The target is the endoribonuclease YoeB from Coriobacteriia.

Target sequence: MWDIELTKQAAKDLKLIRAAGFGDKTHSLIEVLQRDPLSPIPSYEALAGNLSGCYSRRINRQHRLVYELHQDPHERKGVQYEGTARILRMWTHYEGLGRR

Starting nanobody binder, numbered sequentially along the chain: EVQLVESGGGLVQPGGSLRLSCAASGFTLNSGFAIGWVRRAPGKGEELVARLSLTLDYTSYADSVKGRFTISADISKNTAYLQMNSLRVEDTAVYYCAKGKLGYDDFLAAVDYWGQGTLVTVSS

Computed backbone of the complex, before any changes:
Amino acid sequence: MWDIELTKQAAKDLKLIRAAGFGDKTHSLIEVLQRDPLSPIPSYEALAGNLSGCYSRRINRQHRLVYELHQDPHERKGVQYEGTARILRMWTHYEGLGRR
Amino acid sequence: EVQLVESGGGLVQPGGSLRLSCAASGFTLNSGFAIGWVRRAPGKGEELVARLSLTLDYTSYADSVKGRFTISADISKNTAYLQMNSLRVEDTAVYYCAKGKLGYDDFLAAVDYWGQGTLVTVSS
Repeated sequence: MWDIELTKQAAKDLKLIRAAGFGDKTHSLIEVLQRDPLSPIPSYEALAGNLSGCYSRRINRQHRLVYELHQDPHERKGVQYEGTARILRMWTHYEGLGRR
Repeated sequence: EVQLVESGGGLVQPGGSLRLSCAASGFTLNSGFAIGWVRRAPGKGEELVARLSLTLDYTSYADSVKGRFTISADISKNTAYLQMNSLRVEDTAVYYCAKGKLGYDDFLAAVDYWGQGTLVTVSS
């Protein structure tokens, strides 16, 4: 199982996406990351360029969940984790939105 | 062995309140599973009423119960709850606690374990 970490910007993005009515789908994708962040279903994209090492999953036609992986095995509150999935953004154009 | 034991059902008048409990054993509520309350009204299929994932403190509800029902958990007791307020006759059903896998859009298809159910009757 993978631990989940949200950046400050991703936490803000999550509030906006929940308010837009996509909370259920977004949280379902986060649960996929907890189970297997490289699960082929639903599909994902490995990003390139300045986002090399990051992955993208589709929340809907407009929004993406962008994350990176850290192979840092650890235990927290009695649960053994294989690593951490750090969620960077949940937005329409991660290149166009910048990092806030 | 995974077990889910529901309690707190009963007869209540419209507008009343009930609190259902689901005592879990054989797994920890915060260890990578979802807990849901599913109801089956007479002559109807199963309806997911409320779902809880503790990882991001995220809950979801059926439209028919939003604003009236609240799912919660007490980790120290390994117990989930459904607070039902402003009850209506159409809320009459057998209520099941269910444990499901994470990462599936359809919770009912992802259920591993069911409780035995507790009857809620809303009647004058």

All structures and binding effects were predicted from computer-generated interfaces, not measured.

## Candidate 1

The starting design, as the first lead, received N30L, Y58L and G103Y. Its Asn30 had no steady contact, Tyr58 lay against target Gly23, Asp24 and His27 and hydrogen-bonded to Asp24, and the Gly103 backbone bonded to target Glu31. This candidate should bind less avidly than the lead. It could not be placed reliably on the target, leaving the cause open.

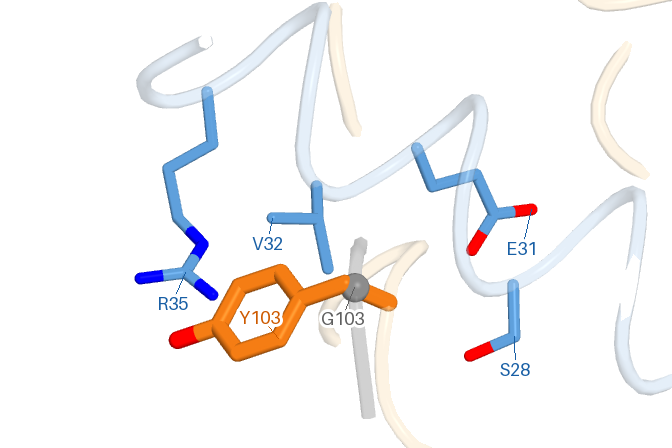
Binder G103Y overlaid on the earlier pose, with the old residue gray, the new one orange, and target Ser28, Glu31, Val32 and Arg35 blue. Throughout, dashed lines are the polar contacts of just the one model drawn; the description keeps to bonds found in a majority of the models.

## Candidate 2

Y58I and G103N replaced the binder's ring beside target His27 and its glycine at target Glu31. Relative to the current lead, the pair was predicted to disfavor complex formation. No dependable pose emerged, though isoleucine plausibly covered the target helix less well than tyrosine.

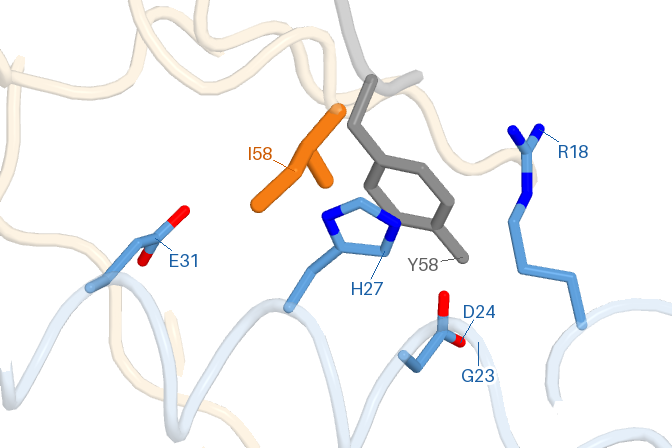
Binder Y58I overlaid on the earlier pose, near target Gly23, Asp24 and His27.

## Candidate 3

Y58L removed the same ring, while Y104L replaced a binder tyrosine that grazed target Arg35. Together they compromised predicted affinity. The binding geometry was uncertain, but Tyr58 had more contacts to lose.

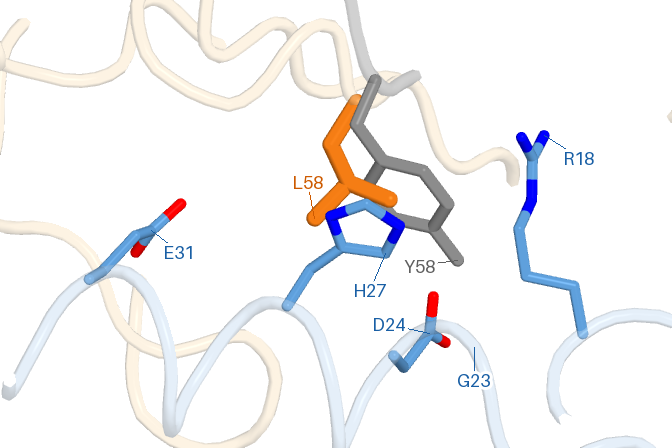
Binder Y58L overlaid on the earlier pose, near target Gly23, Asp24 and His27.

## Candidate 4

G103E and Y104R put charges where the binder met target Glu31 and brushed Arg35. The variant was predicted to bind worse. Its pose was unresolved, although each new side chain may have faced a like charge.

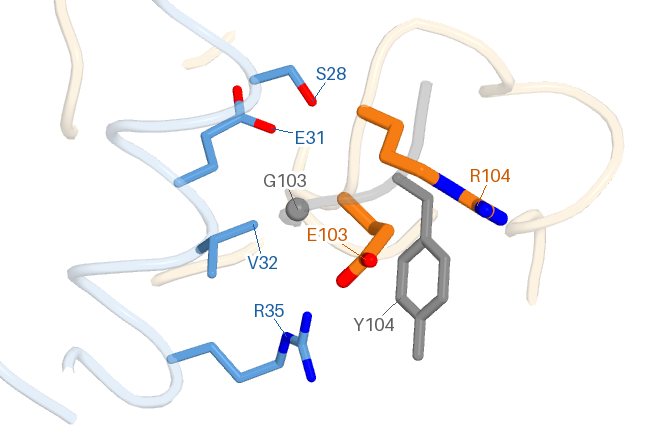
Binder G103E and Y104R overlaid on the earlier pose, near target Glu31 and Arg35.

## Candidate 5

G32A and Y104S altered binder residues that only skimmed target Met1 and Arg35, respectively. In their presence, modelled binding appeared diminished. No reliable pose resulted, and such faint original contacts did not explain the loss.

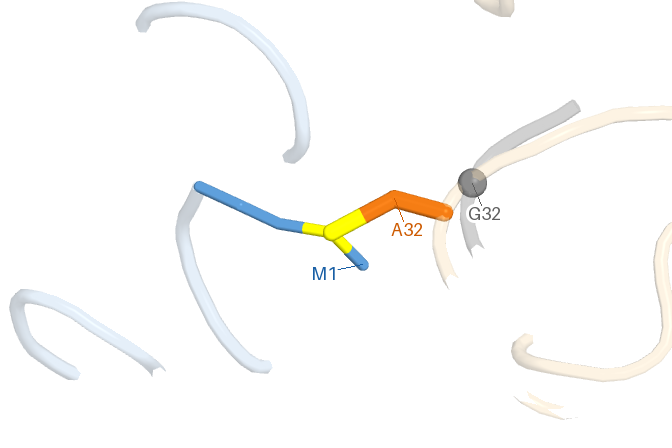
Binder G32A beside target Met1.

## Candidate 6

G32V, beside target Met1, came with F107L and A109I at binder positions lacking steady contacts. This binder was expected to bind less avidly than the current lead. Its placement was uncertain, and the contacts offered no explanation.

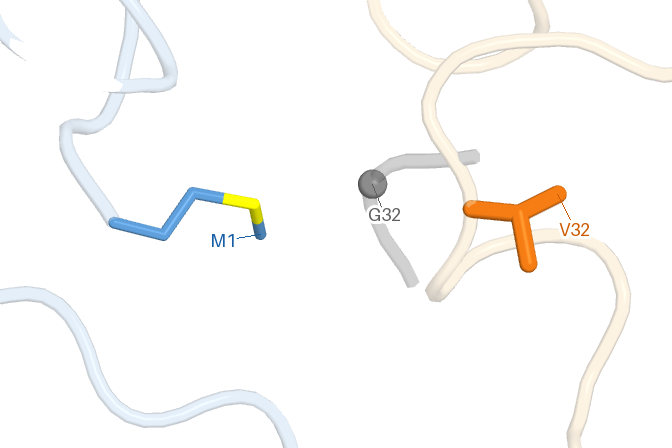
Binder G32V overlaid on the earlier pose, near target Met1.

## Candidate 7

S53R and T55L changed the binder's second hypervariable loop, CDR2. Ser53 had grazed target Glu31, while Thr55 touched and hydrogen-bonded to target Gln34. The pair was predicted to favor complex formation strongly, and this candidate became the current lead.

Binder Arg53 formed salt bridges with target Asp24 and Glu31, a hydrogen bond to Ser28, and packing contacts with His27 and Glu31. Binder Leu55 rested against target Ile4 and Gln34. Elsewhere, binder Ser31, Ser60 and Leu102 gained hydrogen bonds, while Tyr58 lost one to target Asp24 and Leu56 left target Ile30. A long cation probably suited the acidic helix face, and leucine the greasy Ile4, but their contributions were not separated.

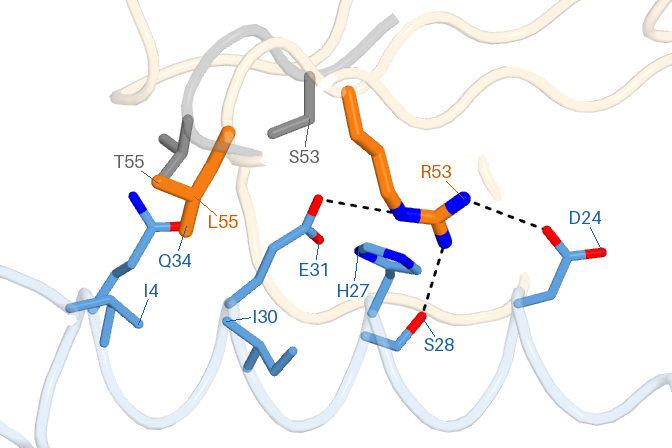
Binder S53R and T55L among target Ile4, Asp24, Ser28, Glu31 and Gln34.

## Candidate 8

R53V removed the binder's new salt-bridging arginine, and Y58N the ring spanning target Arg18, Gly23, Asp24 and His27. The substitutions severely compromised predicted affinity. No trustworthy pose was found, and the shorter side chains probably lacked the reach for those partners.

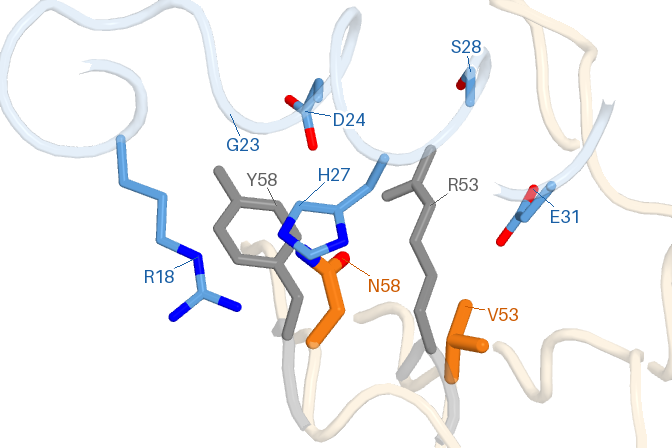
Binder R53V and Y58N overlaid on the earlier pose, near target Asp24, His27 and Glu31.

## Candidate 9

R53S, L55S and Y58L shrank the binder side chains that reached target Asp24 and Glu31, Ile4, and Arg18, respectively. The variant was predicted to bind far worse. Binder Ser53 touched target His27 and Glu31 without salt bridges, Ser55 hydrogen-bonded to target Gln34 but left Ile4, and Leu58 met target His27 and Ile30. Binder Leu56 also lost target Arg18 and His27. Lost charge pairing and packing likely outweighed scattered new contacts.

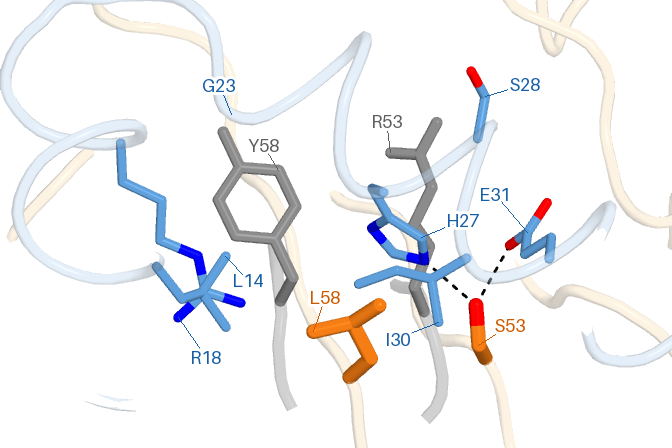
Binder R53S and Y58L near target His27, Ile30 and Glu31.

## Candidate 10

R53H, L56Y and Y58W put new rings into CDR2. They replaced the salt-bridging arginine, a leucine touching target Leu6, Arg18 and His27, and the tyrosine over target Gly23. With these substitutions, computed binding appeared greatly diminished. The pose was unclear, but histidine is mostly uncharged, and the larger rings may have crowded the helix.

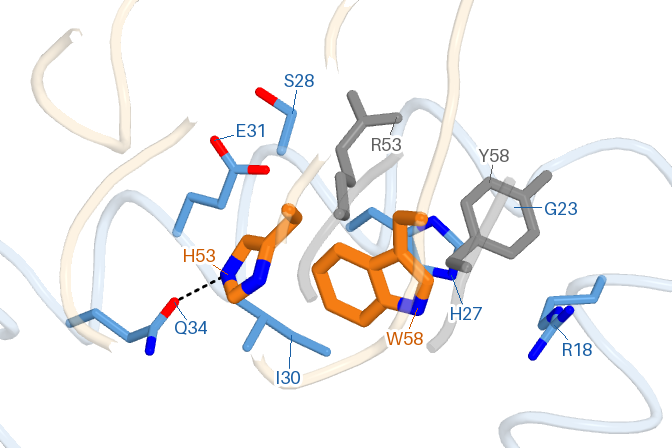
Binder Y58W and R53H near target Arg18, Gly23, His27 and Glu31.

## Candidate 11

L56E charged the binder position beside target Leu6, and G103F enlarged the glycine bonded to target Glu31. This binder was expected to bind far less avidly than the current lead. It had no convincing pose. Burying an acid or crowding a close backbone approach could each have been costly.

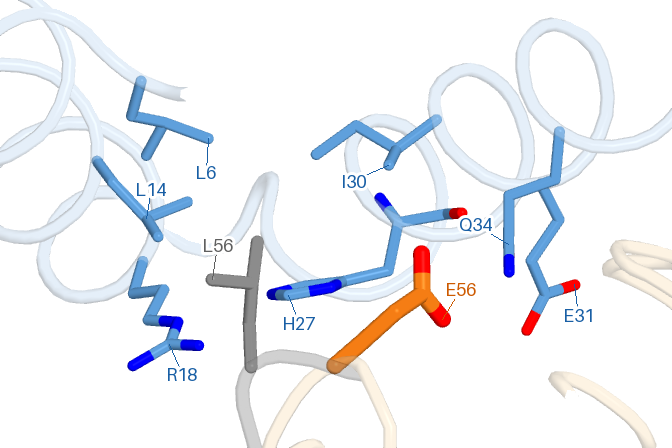
Binder L56E overlaid on the earlier pose, near target Leu6, Arg18 and His27.

## Candidate 12

S31V and A34S in CDR1 accompanied L55I. Binder Ser31 had made a backbone hydrogen bond to target Gln34, Ala34 had no steady contact, and Leu55 touched target Ile4 and Gln34. In the model, the trio seemed to favor complex formation, and all three were carried forward in the new lead.

Binder Val31 kept the backbone bond, Ser34 brushed target Glu31, and Ile55 added target Ile30 to its partners. Binder Asn30 reached target Val79, while Ser60 lost its bond to target Asp24. Isoleucine's branching may have fitted the nonpolar patch better, although it was not tested alone.

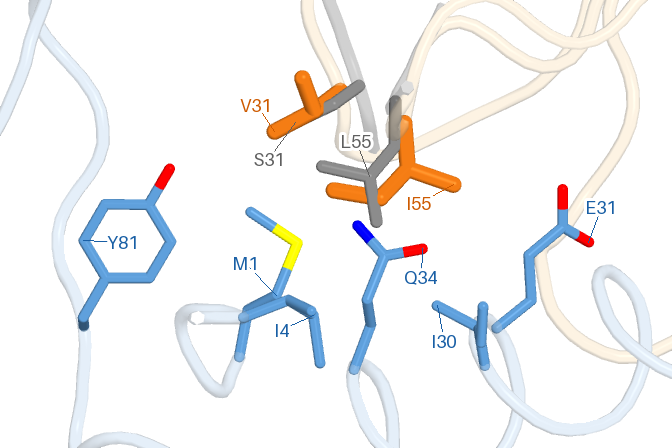
Binder L55I and S31V near target Ile4, Ile30, Gln34 and Tyr81.

## Candidate 13

R51S replaced a binder arginine now only grazing target Glu31, and G103R the glycine bonded to that same residue. The pair sharply compromised predicted affinity. No pose was reliable, as with every other Gly103 replacement, suggesting that this part of CDR3 needed glycine's small size or flexibility.

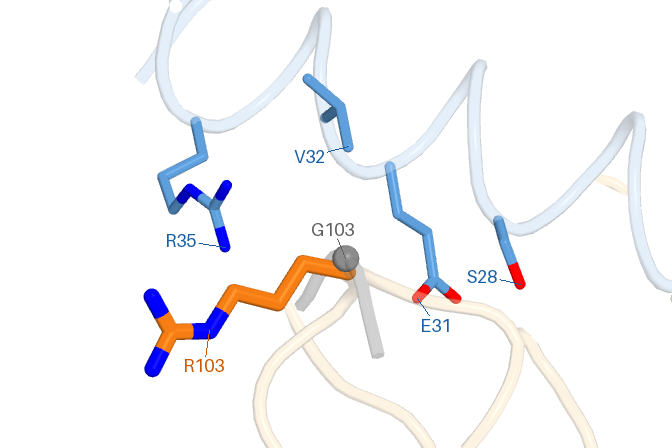
Binder G103R overlaid on the earlier pose, near target Glu31, Val32 and Arg35.

## Candidate 14

R51G removed that lightly engaged arginine, while L102E replaced a binder leucine lying against target Glu31 and Gln34. The variant was predicted to bind much worse. Binder Gly51 made no steady contact, and Glu102 kept only the backbone bond to target Arg35. Binder Arg53 also lost its bond to target Ser28 and its packing against Glu31. Removing a cation and adding an acid near that glutamate probably worsened the charge match.

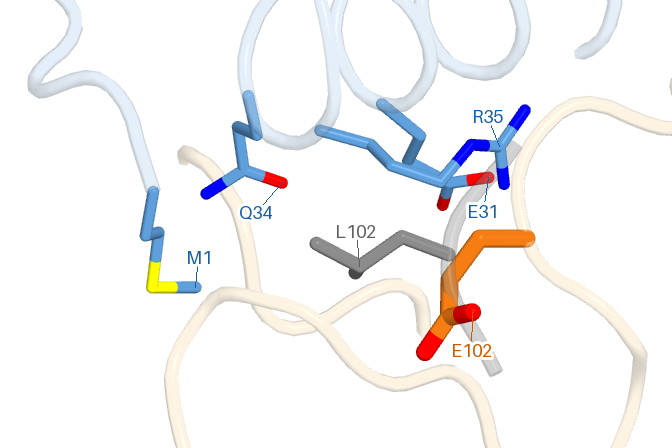
Binder L102E near target Glu31, Gln34 and Arg35.

## Candidate 15

G32V, R53S and I55Q altered the binder's light touch on target Met1, its salt bridge to Glu31, and its packing against Ile4, Ile30 and Gln34. In their presence, modelled binding appeared much weaker. Binder Val32 met target Met1 and Val79, Ser53 hydrogen-bonded to target Glu31, and Gln55 lost target Ile30. Binder Arg51 took over the salt bridge, apparently without making up for the losses.

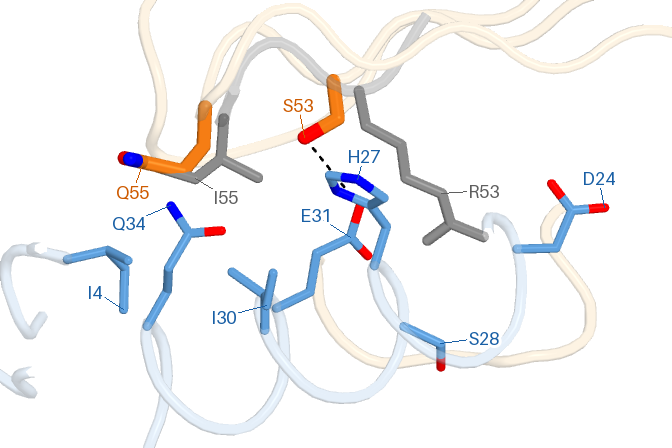
Binder I55Q and R53S near target Ile4, Ile30, Glu31 and Gln34.

## Candidate 16

I55S, L56T and Y58L trimmed the binder surface covering target Ile4, Leu6, His27 and Ile30. This binder was expected to bind far less avidly than the current lead. It could not be positioned with confidence, plausibly because too much nonpolar surface was gone.

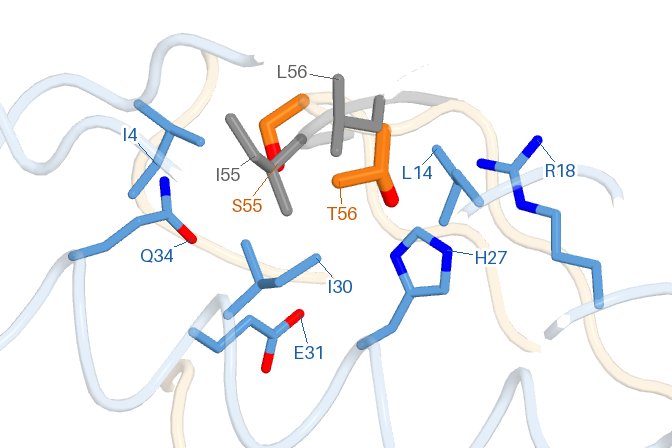
Binder L56T and I55S overlaid on the earlier pose, near target Ile4, His27 and Ile30.

## Candidate 17

V31S, K101R and Y104S came together. Binder Val31 had bonded through its backbone to target Gln34, Lys101 grazed target Glu31, and Tyr104 skimmed target Ser28, Glu31 and Arg35. Relative to the current lead, the set was predicted to disfavor complex formation strongly. Binder Ser31 kept its bond and added one to target Tyr81, Arg101 had no steady partner, Ser104 stayed marginal, and Arg51 formed a salt bridge with target Glu31. These contacts did not explain the drop.

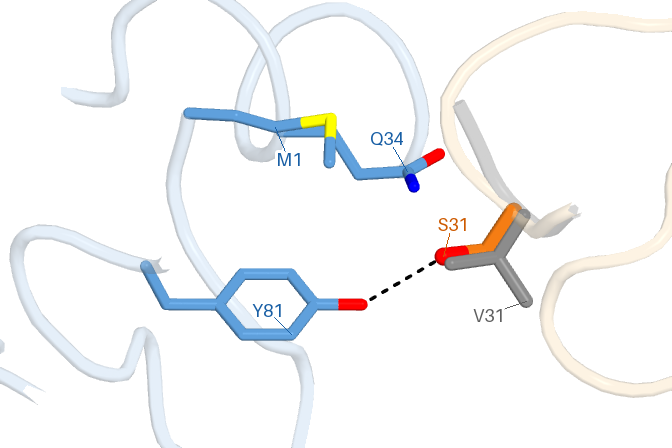
Binder V31S near target Met1, Gln34 and Tyr81.

## The overall picture

Candidate 12 ranked best, carrying S31V, A34S, S53R and T55I relative to the start. Its predicted binding was far better than the start's, with moderate confidence in the modelled interface.

Final sequence: EVQLVESGGGLVQPGGSLRLSCAASGFTLNVGFSIGWVRRAPGKGEELVARLRLILDYTSYADSVKGRFTISADISKNTAYLQMNSLRVEDTAVYYCAKGKLGYDDFLAAVDYWGQGTLVTVSS

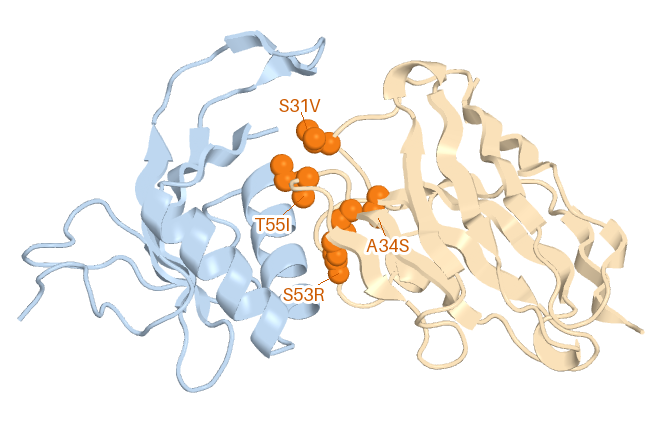
The final complex, with the target pale blue, the binder pale orange, and side chains differing from the start as orange spheres.

The predictions favor a binder whose CDR2 carries the interface. They call for arginine at 53 to engage target Ser28 and Glu31, and a branched nonpolar residue at 55 against target Ile4 and Ile30. They also favor keeping leucine at 56 against target Leu6 and His27, and tyrosine at 58 across target Arg18, Gly23, Asp24 and His27. In support, binder Val31, Leu102 and Gly103 supply backbone bonds to target Gln34, Arg35 and Glu31, respectively, while binder Asp105 pairs with target Lys25.

The predictions disfavor shrinking the CDR2 contact residues or swapping in bulkier rings, adding acids at binder positions 56 or 102, and replacing binder Gly103 or Tyr104. Because substitutions always came in groups, each single-position preference remains an inference.